# Mutating a minibinder against a cupin protein

The target is a cupin type-2 domain-containing protein from Acidobacteriota.

Target sequence: MHRASAREDSIRAREKPASASWLPKPVLVLPLPKNLRKHMDYFFNWQQHTGSKPDKFYKTTLFQGAHLMVGLNCLEPGQTQSAHAHDGADKFYFVLAGSGTFTVGDEERPAEAGTVIAAPAGIRHGVTNSGTERLSLLVAIAPPPIR

Starting minibinder: PPSLYQQLLQARDQIENNASPDGQEPATPAEVELHRRLQELLRMLLRGEGDEDERDQQLQQLLQQQQQNERARRRRRGRGPQQQQYYLFDW

This is the structural model for those sequences.
Amino acid sequence: MHRASAREDSIRAREKPASASWLPKPVLVLPLPKNLRKHMDYFFNWQQHTGSKPDKFYKTTLFQGAHLMVGLNCLEPGQTQSAHAHDGADKFYFVLAGSGTFTVGDEERPAEAGTVIAAPAGIRHGVTNSGTERLSLLVAIAPPPIR
Amino acid sequence: PPSLYQQLLQARDQIENNASPDGQEPATPAEVELHRRLQELLRMLLRGEGDEDERDQQLQQLLQQQQQNERARRRRRGRGPQQQQYYLFDW
Repeated sequence: MHRASAREDSIRAREKPASASWLPKPVLVLPLPKNLRKHMDYFFNWQQHTGSKPDKFYKTTLFQGAHLMVGLNCLEPGQTQSAHAHDGADKFYFVLAGSGTFTVGDEERPAEAGTVIAAPAGIRHGVTNSGTERLSLLVAIAPPPIR
Repeated sequence: PPSLYQQLLQARDQIENNASPDGQEPATPAEVELHRRLQELLRMLLRGEGDEDERDQQLQQLLQQQQQNERARRRRRGRGPQQQQYYLFDW
């Protein structure tokens, strides 16, 4: 069943016999297992997934596939996600609502709704809700965190 | 009712929400092991590995264990483990 929805033969053909040992392998598009797809949602209204916790910012996973995770972080005023880095994964925040102060590498900037904050692999980043309303962040990480 | 996939993600999120460095109590060894097992089960589901009924039974057992871990955490709130501090990576 897994991999029964075969890898693309054209992808394998791109590895053509000539000099195959050094040629990059074609990108394999592996479909999700059939029964997993039957049970997955594809459409999310982020506002229906918000939440809070009194002593830590709230997070929830909207979607996780083999290559991408999409989640939601909600920070109440004064809450912080401490500076951290993801080795081997690229991340971004998209500010859905509210505002906050973001650290990325050596830079620190306020950002408001509509802002994308990129955190490439290995780059430290963090955020504080320095405002008065809930800060809601869409988070994307590729590949998904192993932890 | 949420799918087993969604329930798996919710259980993992719950452990991570409890056990990050940003003001929550650290994870107990049981929660760390449960997080590891949930991650492995997710990998199996995404790859279509193993028998479907066995995966569902395994997930149900892990979800029950997380409920028990949550009840235990609530009873000991404020007195967490004295020795080891396990914080799970937060995203």

Every structure and every change in binding described here comes from computation, and none has been measured.

## E16G+R77H

Does E16G+R77H damage predicted binding to the target? It does, severely, so the starting design remains the running best.

Binder Glu16, in the first helix, forms a salt bridge with Lys59 on a target strand. Glycine has no side chain to reach the lysine and tends to destabilize helices, and the binder shifts position. Loop position 77 makes no lasting contact as arginine or histidine, so E16G is the likelier cause.

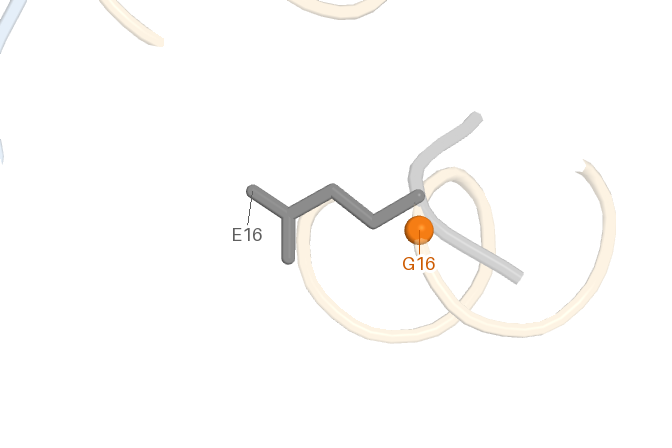
E16G, with the old binder overlaid on the new pose and the old side chain gray, the new orange; target residues, blue in close-ups, are too distant to appear. Throughout, dashed lines are the polar contacts of just the one model drawn; the text goes by what most predictions agree on, which may be fewer bonds.

## E16D+F89Y

What does E16D+F89Y do to the predicted strength of the complex? It weakens it, and the variant is dropped.

Binder Asp16 keeps the negative charge and still touches target Lys59, but the salt bridge is gone. In the binder's tail, Tyr89 lies against target His86 and Arg147 just as phenylalanine did. The likely lesson is that an acid needs sufficient reach, and aspartate is one carbon shorter.

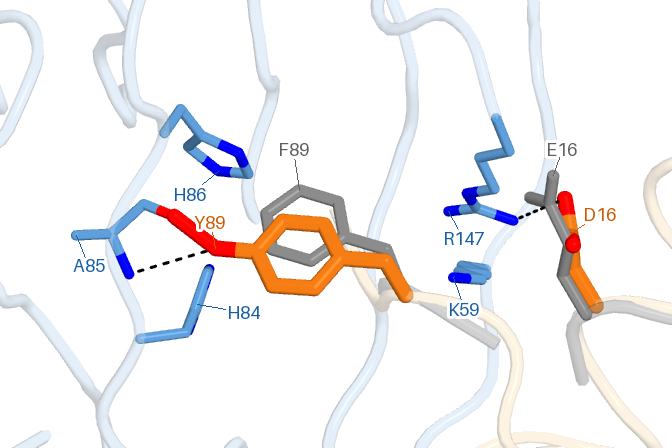
F89Y and E16D, with target Lys59, His86 and Arg147.

## L9H+W91Q

Do L9H+W91Q and the running best bind about equally in the prediction? No, the variant binds worse and is set aside.

The binder's last residue, Trp91, nestles among target strand residues including Met69, Gly71, Val139 and Ile141. Glutamine adds hydrogen bonds to target Thr60 and Asn73 but leaves much of this greasy pocket, and the pose moves. In the first helix, binder His9 touches target Thr61 as leucine did. Poorer pocket filling is a plausible cause, though the histidine may contribute.

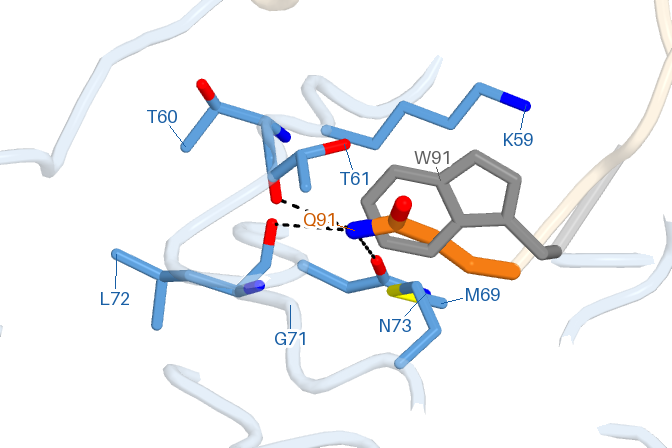
W91Q, with target Lys59, Thr60, Met69, Gly71 and Asn73.

## N18R+F89L

Is N18R+F89L expected to harm binding? No, binding holds steady, and the running best is unchanged.

Binder Asn18, in the first helix, only grazes target Lys53, and arginine finds no regular partner. Binder Leu89 keeps target Arg147 but lets go of His86, which suggests that an aromatic ring is dispensable here.

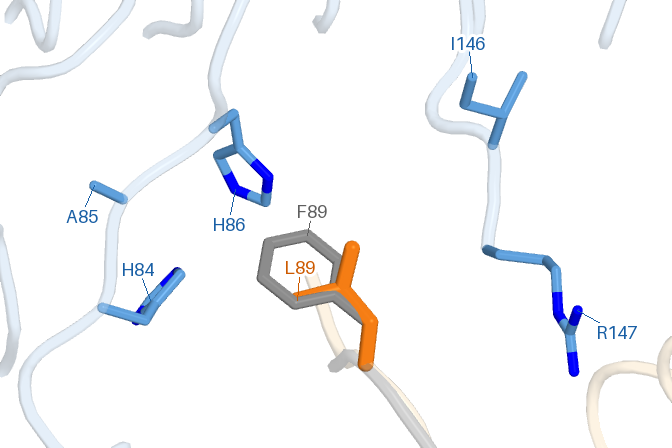
F89L, with target His86, Ile146 and Arg147.

## N18H+R47H

How does N18H+R47H affect the modelled strength of the complex? Hardly at all, so neither mutation is kept.

Binder His18 loses the faint touch on target Lys53. In the second helix, position 47 trades glancing contacts with target His2 and Pro33 for equally light ones with Arg37 and Ala66. The pose shifts, but both positions seem peripheral.

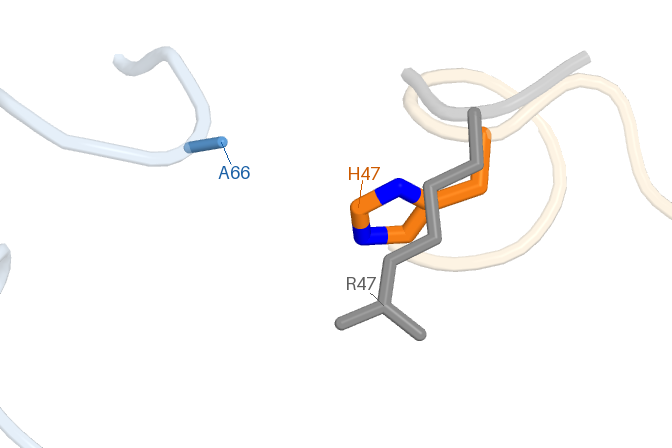
R47H near target Ala66, with the old binder overlaid on the new pose.

## L46Q+D90Y

Is it true that L46Q+D90Y matches the running best in predicted binding? It is false; the variant binds worse and is discarded.

Binder Leu46, in the second helix, rests against target Gly65. Glutamine keeps that contact and adds a hydrogen bond to the backbone of target Gln64. In the tail, Tyr90 gives up aspartate's salt bridges with target Lys56 and Lys59 and lies against Phe57, Gln81 and His84, while binder Asp22 loses Phe57 and Gln81. The bulky ring may crowd out Asp22, or position 46 may prefer a nonpolar side chain.

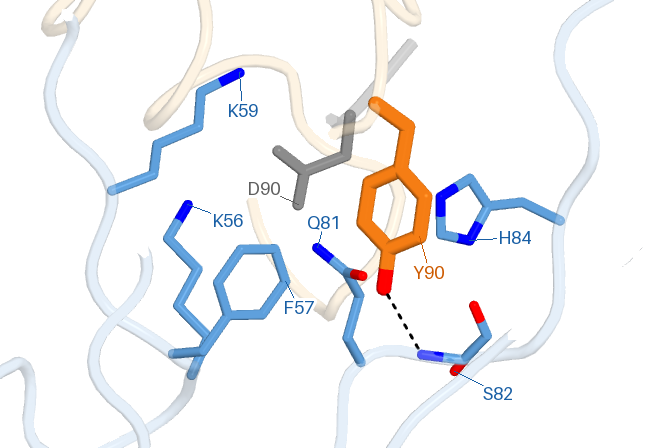
D90Y, with target Lys56, Phe57, Lys59, Gln81 and His84.

## Q6S+R77T

Does Q6S+R77T hurt computed binding? It doesn't; binding is stable, and the running best stands.

In the binder's first helix, Ser6 hydrogen-bonds to target Asp41, which glutamine only brushed. However, the pose shifts and binder Asp22 loses target Gln81 and Ser82, so gains and losses may cancel. Binder Thr77 stays clear of the target, further evidence that Arg77 matters little.

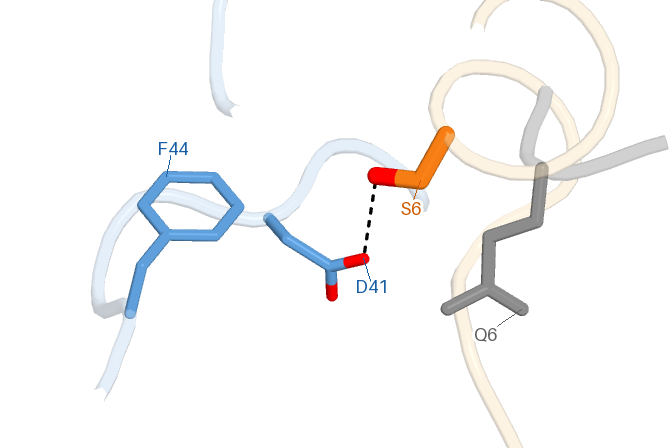
Q6S near target Asp41 and Phe44, with the old binder overlaid on the new pose.

## Q6W+E52I

What does Q6W+E52I do to predicted affinity? Nothing notable, and it is not carried forward.

Binder Trp6 swaps a light touch on target Asp41 for light touches on Thr61 and Leu62. In the third helix, Ile52 leans on target His39, whereas glutamate skimmed Asn35. A large hydrophobic side chain presumably earns little unless the target buries it.

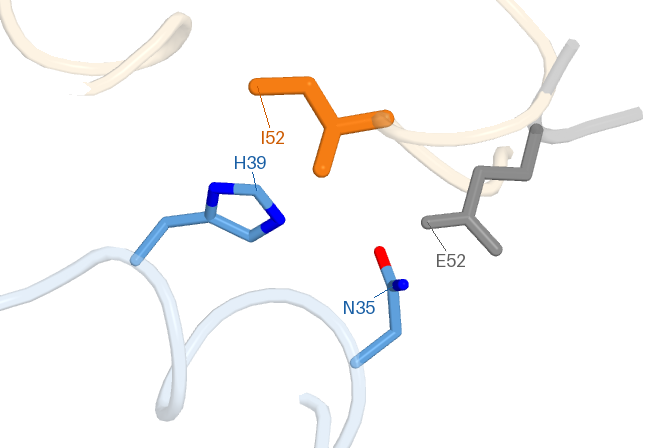
E52I near target Asn35 and His39, with the old binder overlaid on the new pose.

## I15V+F89P

Are I15V+F89P and the running best about equal in modelled binding? No, the variant binds better and becomes the running best.

Position 15, in the first helix, has no steady target contact before or after. Binder Pro89 abandons target His86 and Arg147 and only grazes Lys59, so the mutated residues' contacts do not explain the gain. Proline restricts the backbone and might steady the tail leading to Trp91, but neither mutation is tested alone.

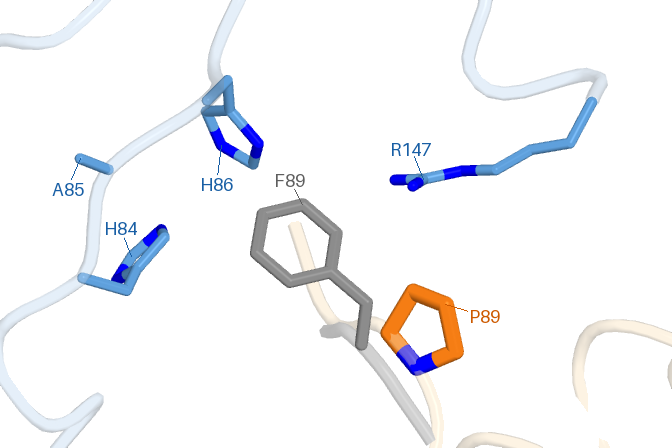
F89P, with target His84, Ala85, His86 and Arg147.

## L46I+W91H

Does L46I+W91H impair predicted binding? No, it stays about level, and the running best keeps leucine and tryptophan.

Binder Ile46 loses target Leu32 but lies along Gln64, Gly65 and Ala66. Binder His91 loses target Gly71 and Ile141, retains Met69 and Val139, and hydrogen-bonds to Thr61. Set beside the glutamine variant, this suggests that a flat ring suits the pocket even when it is smaller.

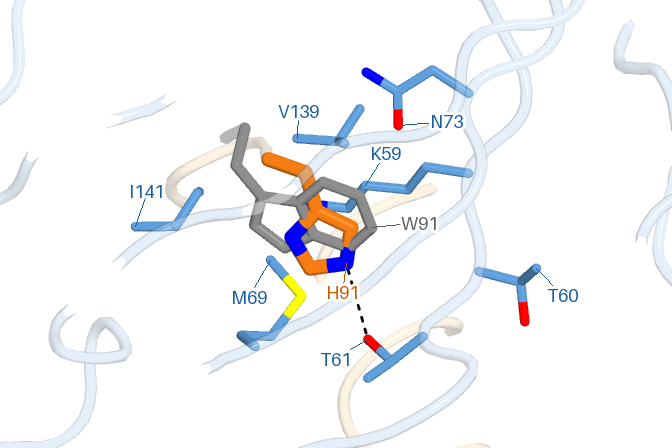
W91H, with target Thr61, Met69, Asn73, Val139 and Ile141.

## S20D+D90N

What happens to the computed strength of the complex with S20D+D90N? It rises, and both mutations join the running best.

Ser20, in the loop after the binder's first helix, scarcely reaches target Lys56, whereas aspartate forms salt bridges with Lys56 and Lys59. Binder Asn90 surrenders those same bridges, stays against target Phe57 and hydrogen-bonds to Gln81. The mutations may work together, with the loop taking over the lysines and freeing the tail for a new partner.

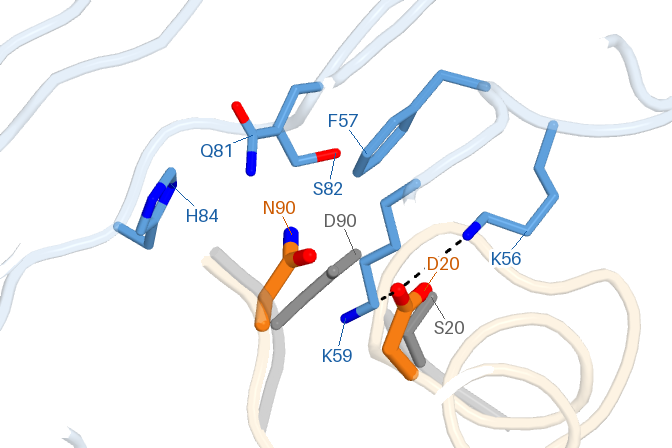
D90N and S20D, with target Lys56, Phe57, Lys59 and Gln81.

## E16R+Q24R

Would E16R+Q24R be expected to bind about as well as the running best? No, it binds worse and is left behind.

Binder Arg16 replaces the salt bridge with a positive charge beside target Lys59. In the loop, Arg24 hydrogen-bonds to target Ser82 in place of glutamine's bond to the Asp55 backbone. The pose shifts, and binder Asp20 also loses its bridge to Lys59. Repulsion is a likely factor, and the glycine, aspartate and arginine variants all point to the value of Glu16's bridge.

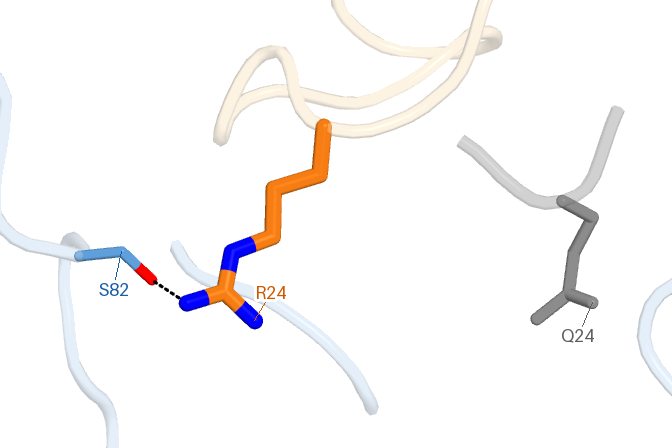
Q24R near target Ser82, with the old binder overlaid on the new pose.

## D20N+L46K

Does D20N+L46K damage modelled binding? It does; binding suffers, and the running best stays.

Binder Asn20 resembles aspartate in shape but lacks the charge, and the salt bridges to target Lys56 and Lys59 vanish. Binder Lys46 only skims target Gly65, where leucine sat snugly, and the pose moves. Either loss could account for the decline.

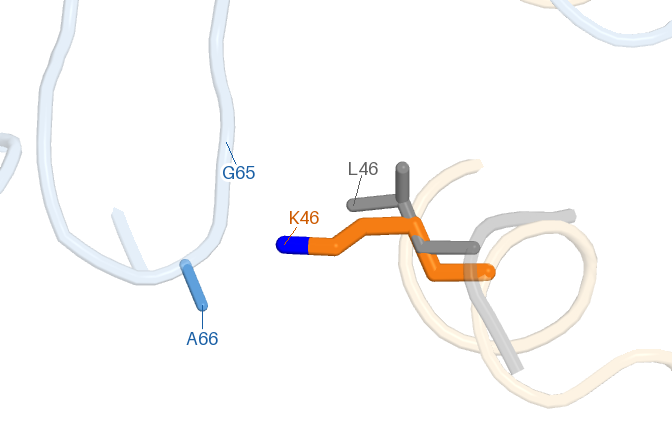
L46K near target Gly65 and Ala66, with the old binder overlaid on the new pose.

## R43W+L46K

What does R43W+L46K do to the predicted strength of the complex? It weakens it greatly, so the variant goes no further.

Binder Arg43, in the second helix, lies against target Ile146 and hydrogen-bonds to the backbone of Arg147. Tryptophan touches Arg147 but loses both interactions, binder Lys46 again makes only faint contact, and the pose shifts. The drop exceeds that of the other L46K variant, hinting that tryptophan fits poorly, although the variants also differ at position 20.

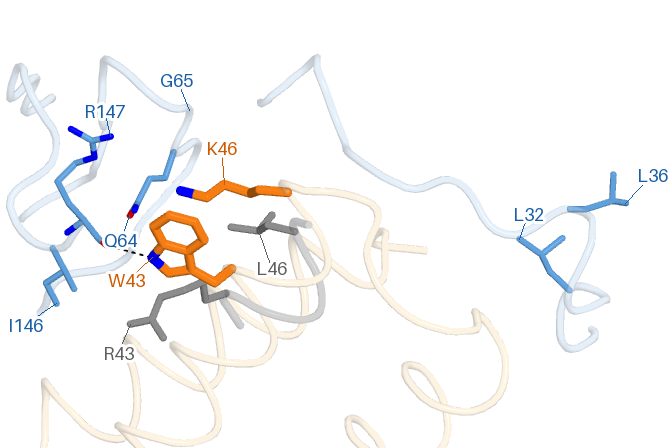
L46K and R43W, with target Gln64, Gly65, Ile146 and Arg147.

## L42M+N90L

True or false: L42M+N90L and the running best have similar predicted affinity? True, and the running best is retained.

In the binder's second helix, Met42 loses leucine's contacts with target Gln64 and Ile146. Binder Leu90 cannot make asparagine's hydrogen bond to target Gln81, but spreads over Phe57, Gln81, Ser82 and His84. Either the lost interactions matter little or the wider packing compensates.

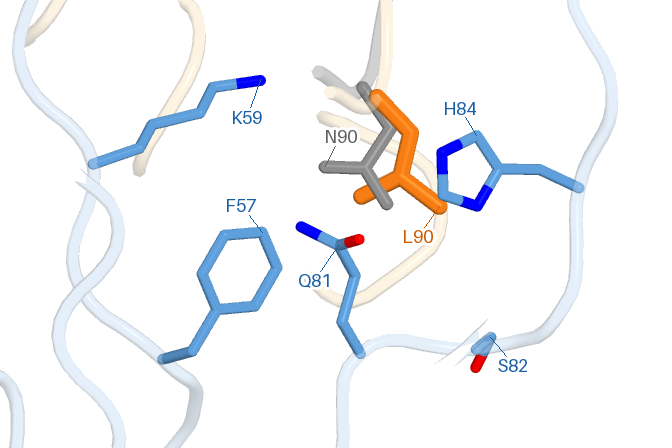
N90L, with target Phe57, Gln81, Ser82 and His84.

## E31D+M44Q

Is E31D+M44Q predicted to harm binding? It isn't; binding improves, and the variant becomes the running best.

Both positions lie in the binder's second helix, and neither has lasting target contact before or after. Elsewhere, binder Asn17 gains interactions with target Lys53 and Tyr58, and Pro21 meets Lys53, while Asp20 loses its bridge to Lys59. Direct contacts cannot explain this result; a change in how the binder holds its loop is one possibility.

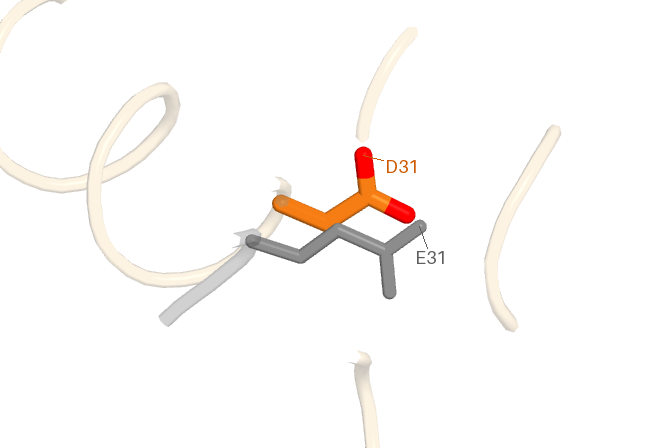
E31D, with no target residue near enough to be shown.

## What this target wants from a binder

The best design overall carries I15V+S20D+E31D+M44Q+F89P+D90N. It is predicted to bind far better than the start, with a confidently modelled interface.

Final sequence: PPSLYQQLLQARDQVENNADPDGQEPATPADVELHRRLQELLRQLLRGEGDEDERDQQLQQLLQQQQQNERARRRRRGRGPQQQQYYLPNW

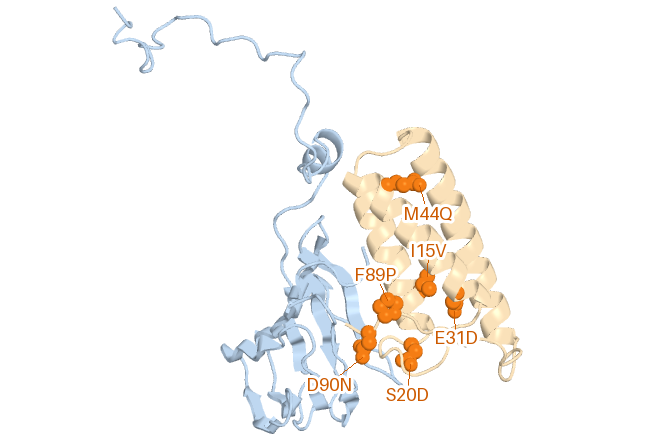
The final complex, with the target pale blue, the binder pale orange and side chains that differ from the start as orange spheres.

Because every variant pairs mutations, preferences at single positions are inferences. The predictions favor acids facing the target's lysines: binder Glu16, long enough to bridge to Lys59, and Asp20 beside Lys56. In the binder's first helix, Tyr5 covers target Leu36 and Met40, while Arg12, Asp13 and Asn17 hydrogen-bond to Gln64, Thr60, Thr61 and the Lys59 backbone. In the loop, binder Asp22 holds target Ser82. These supporting residues are never mutated, so their importance is untested.

In the binder's tail, the predictions favor a ring at 91 for the pocket around target Met69, either tryptophan or histidine. Proline suits 89, and with Asp20 present, asparagine or leucine suits 90. In the second helix, they favor leucine or isoleucine at 46 against target Gly65, and keeping Arg43.

They argue against shortening Glu16 or reversing its charge, neutralizing Asp20, and placing glutamine or lysine at 46. Tryptophan at 43, tyrosine at 90 and glutamine at 91 are also suspect. Binder positions 6, 18, 47, 52 and 77 look tolerant, though residues away from the interface can still change predicted binding.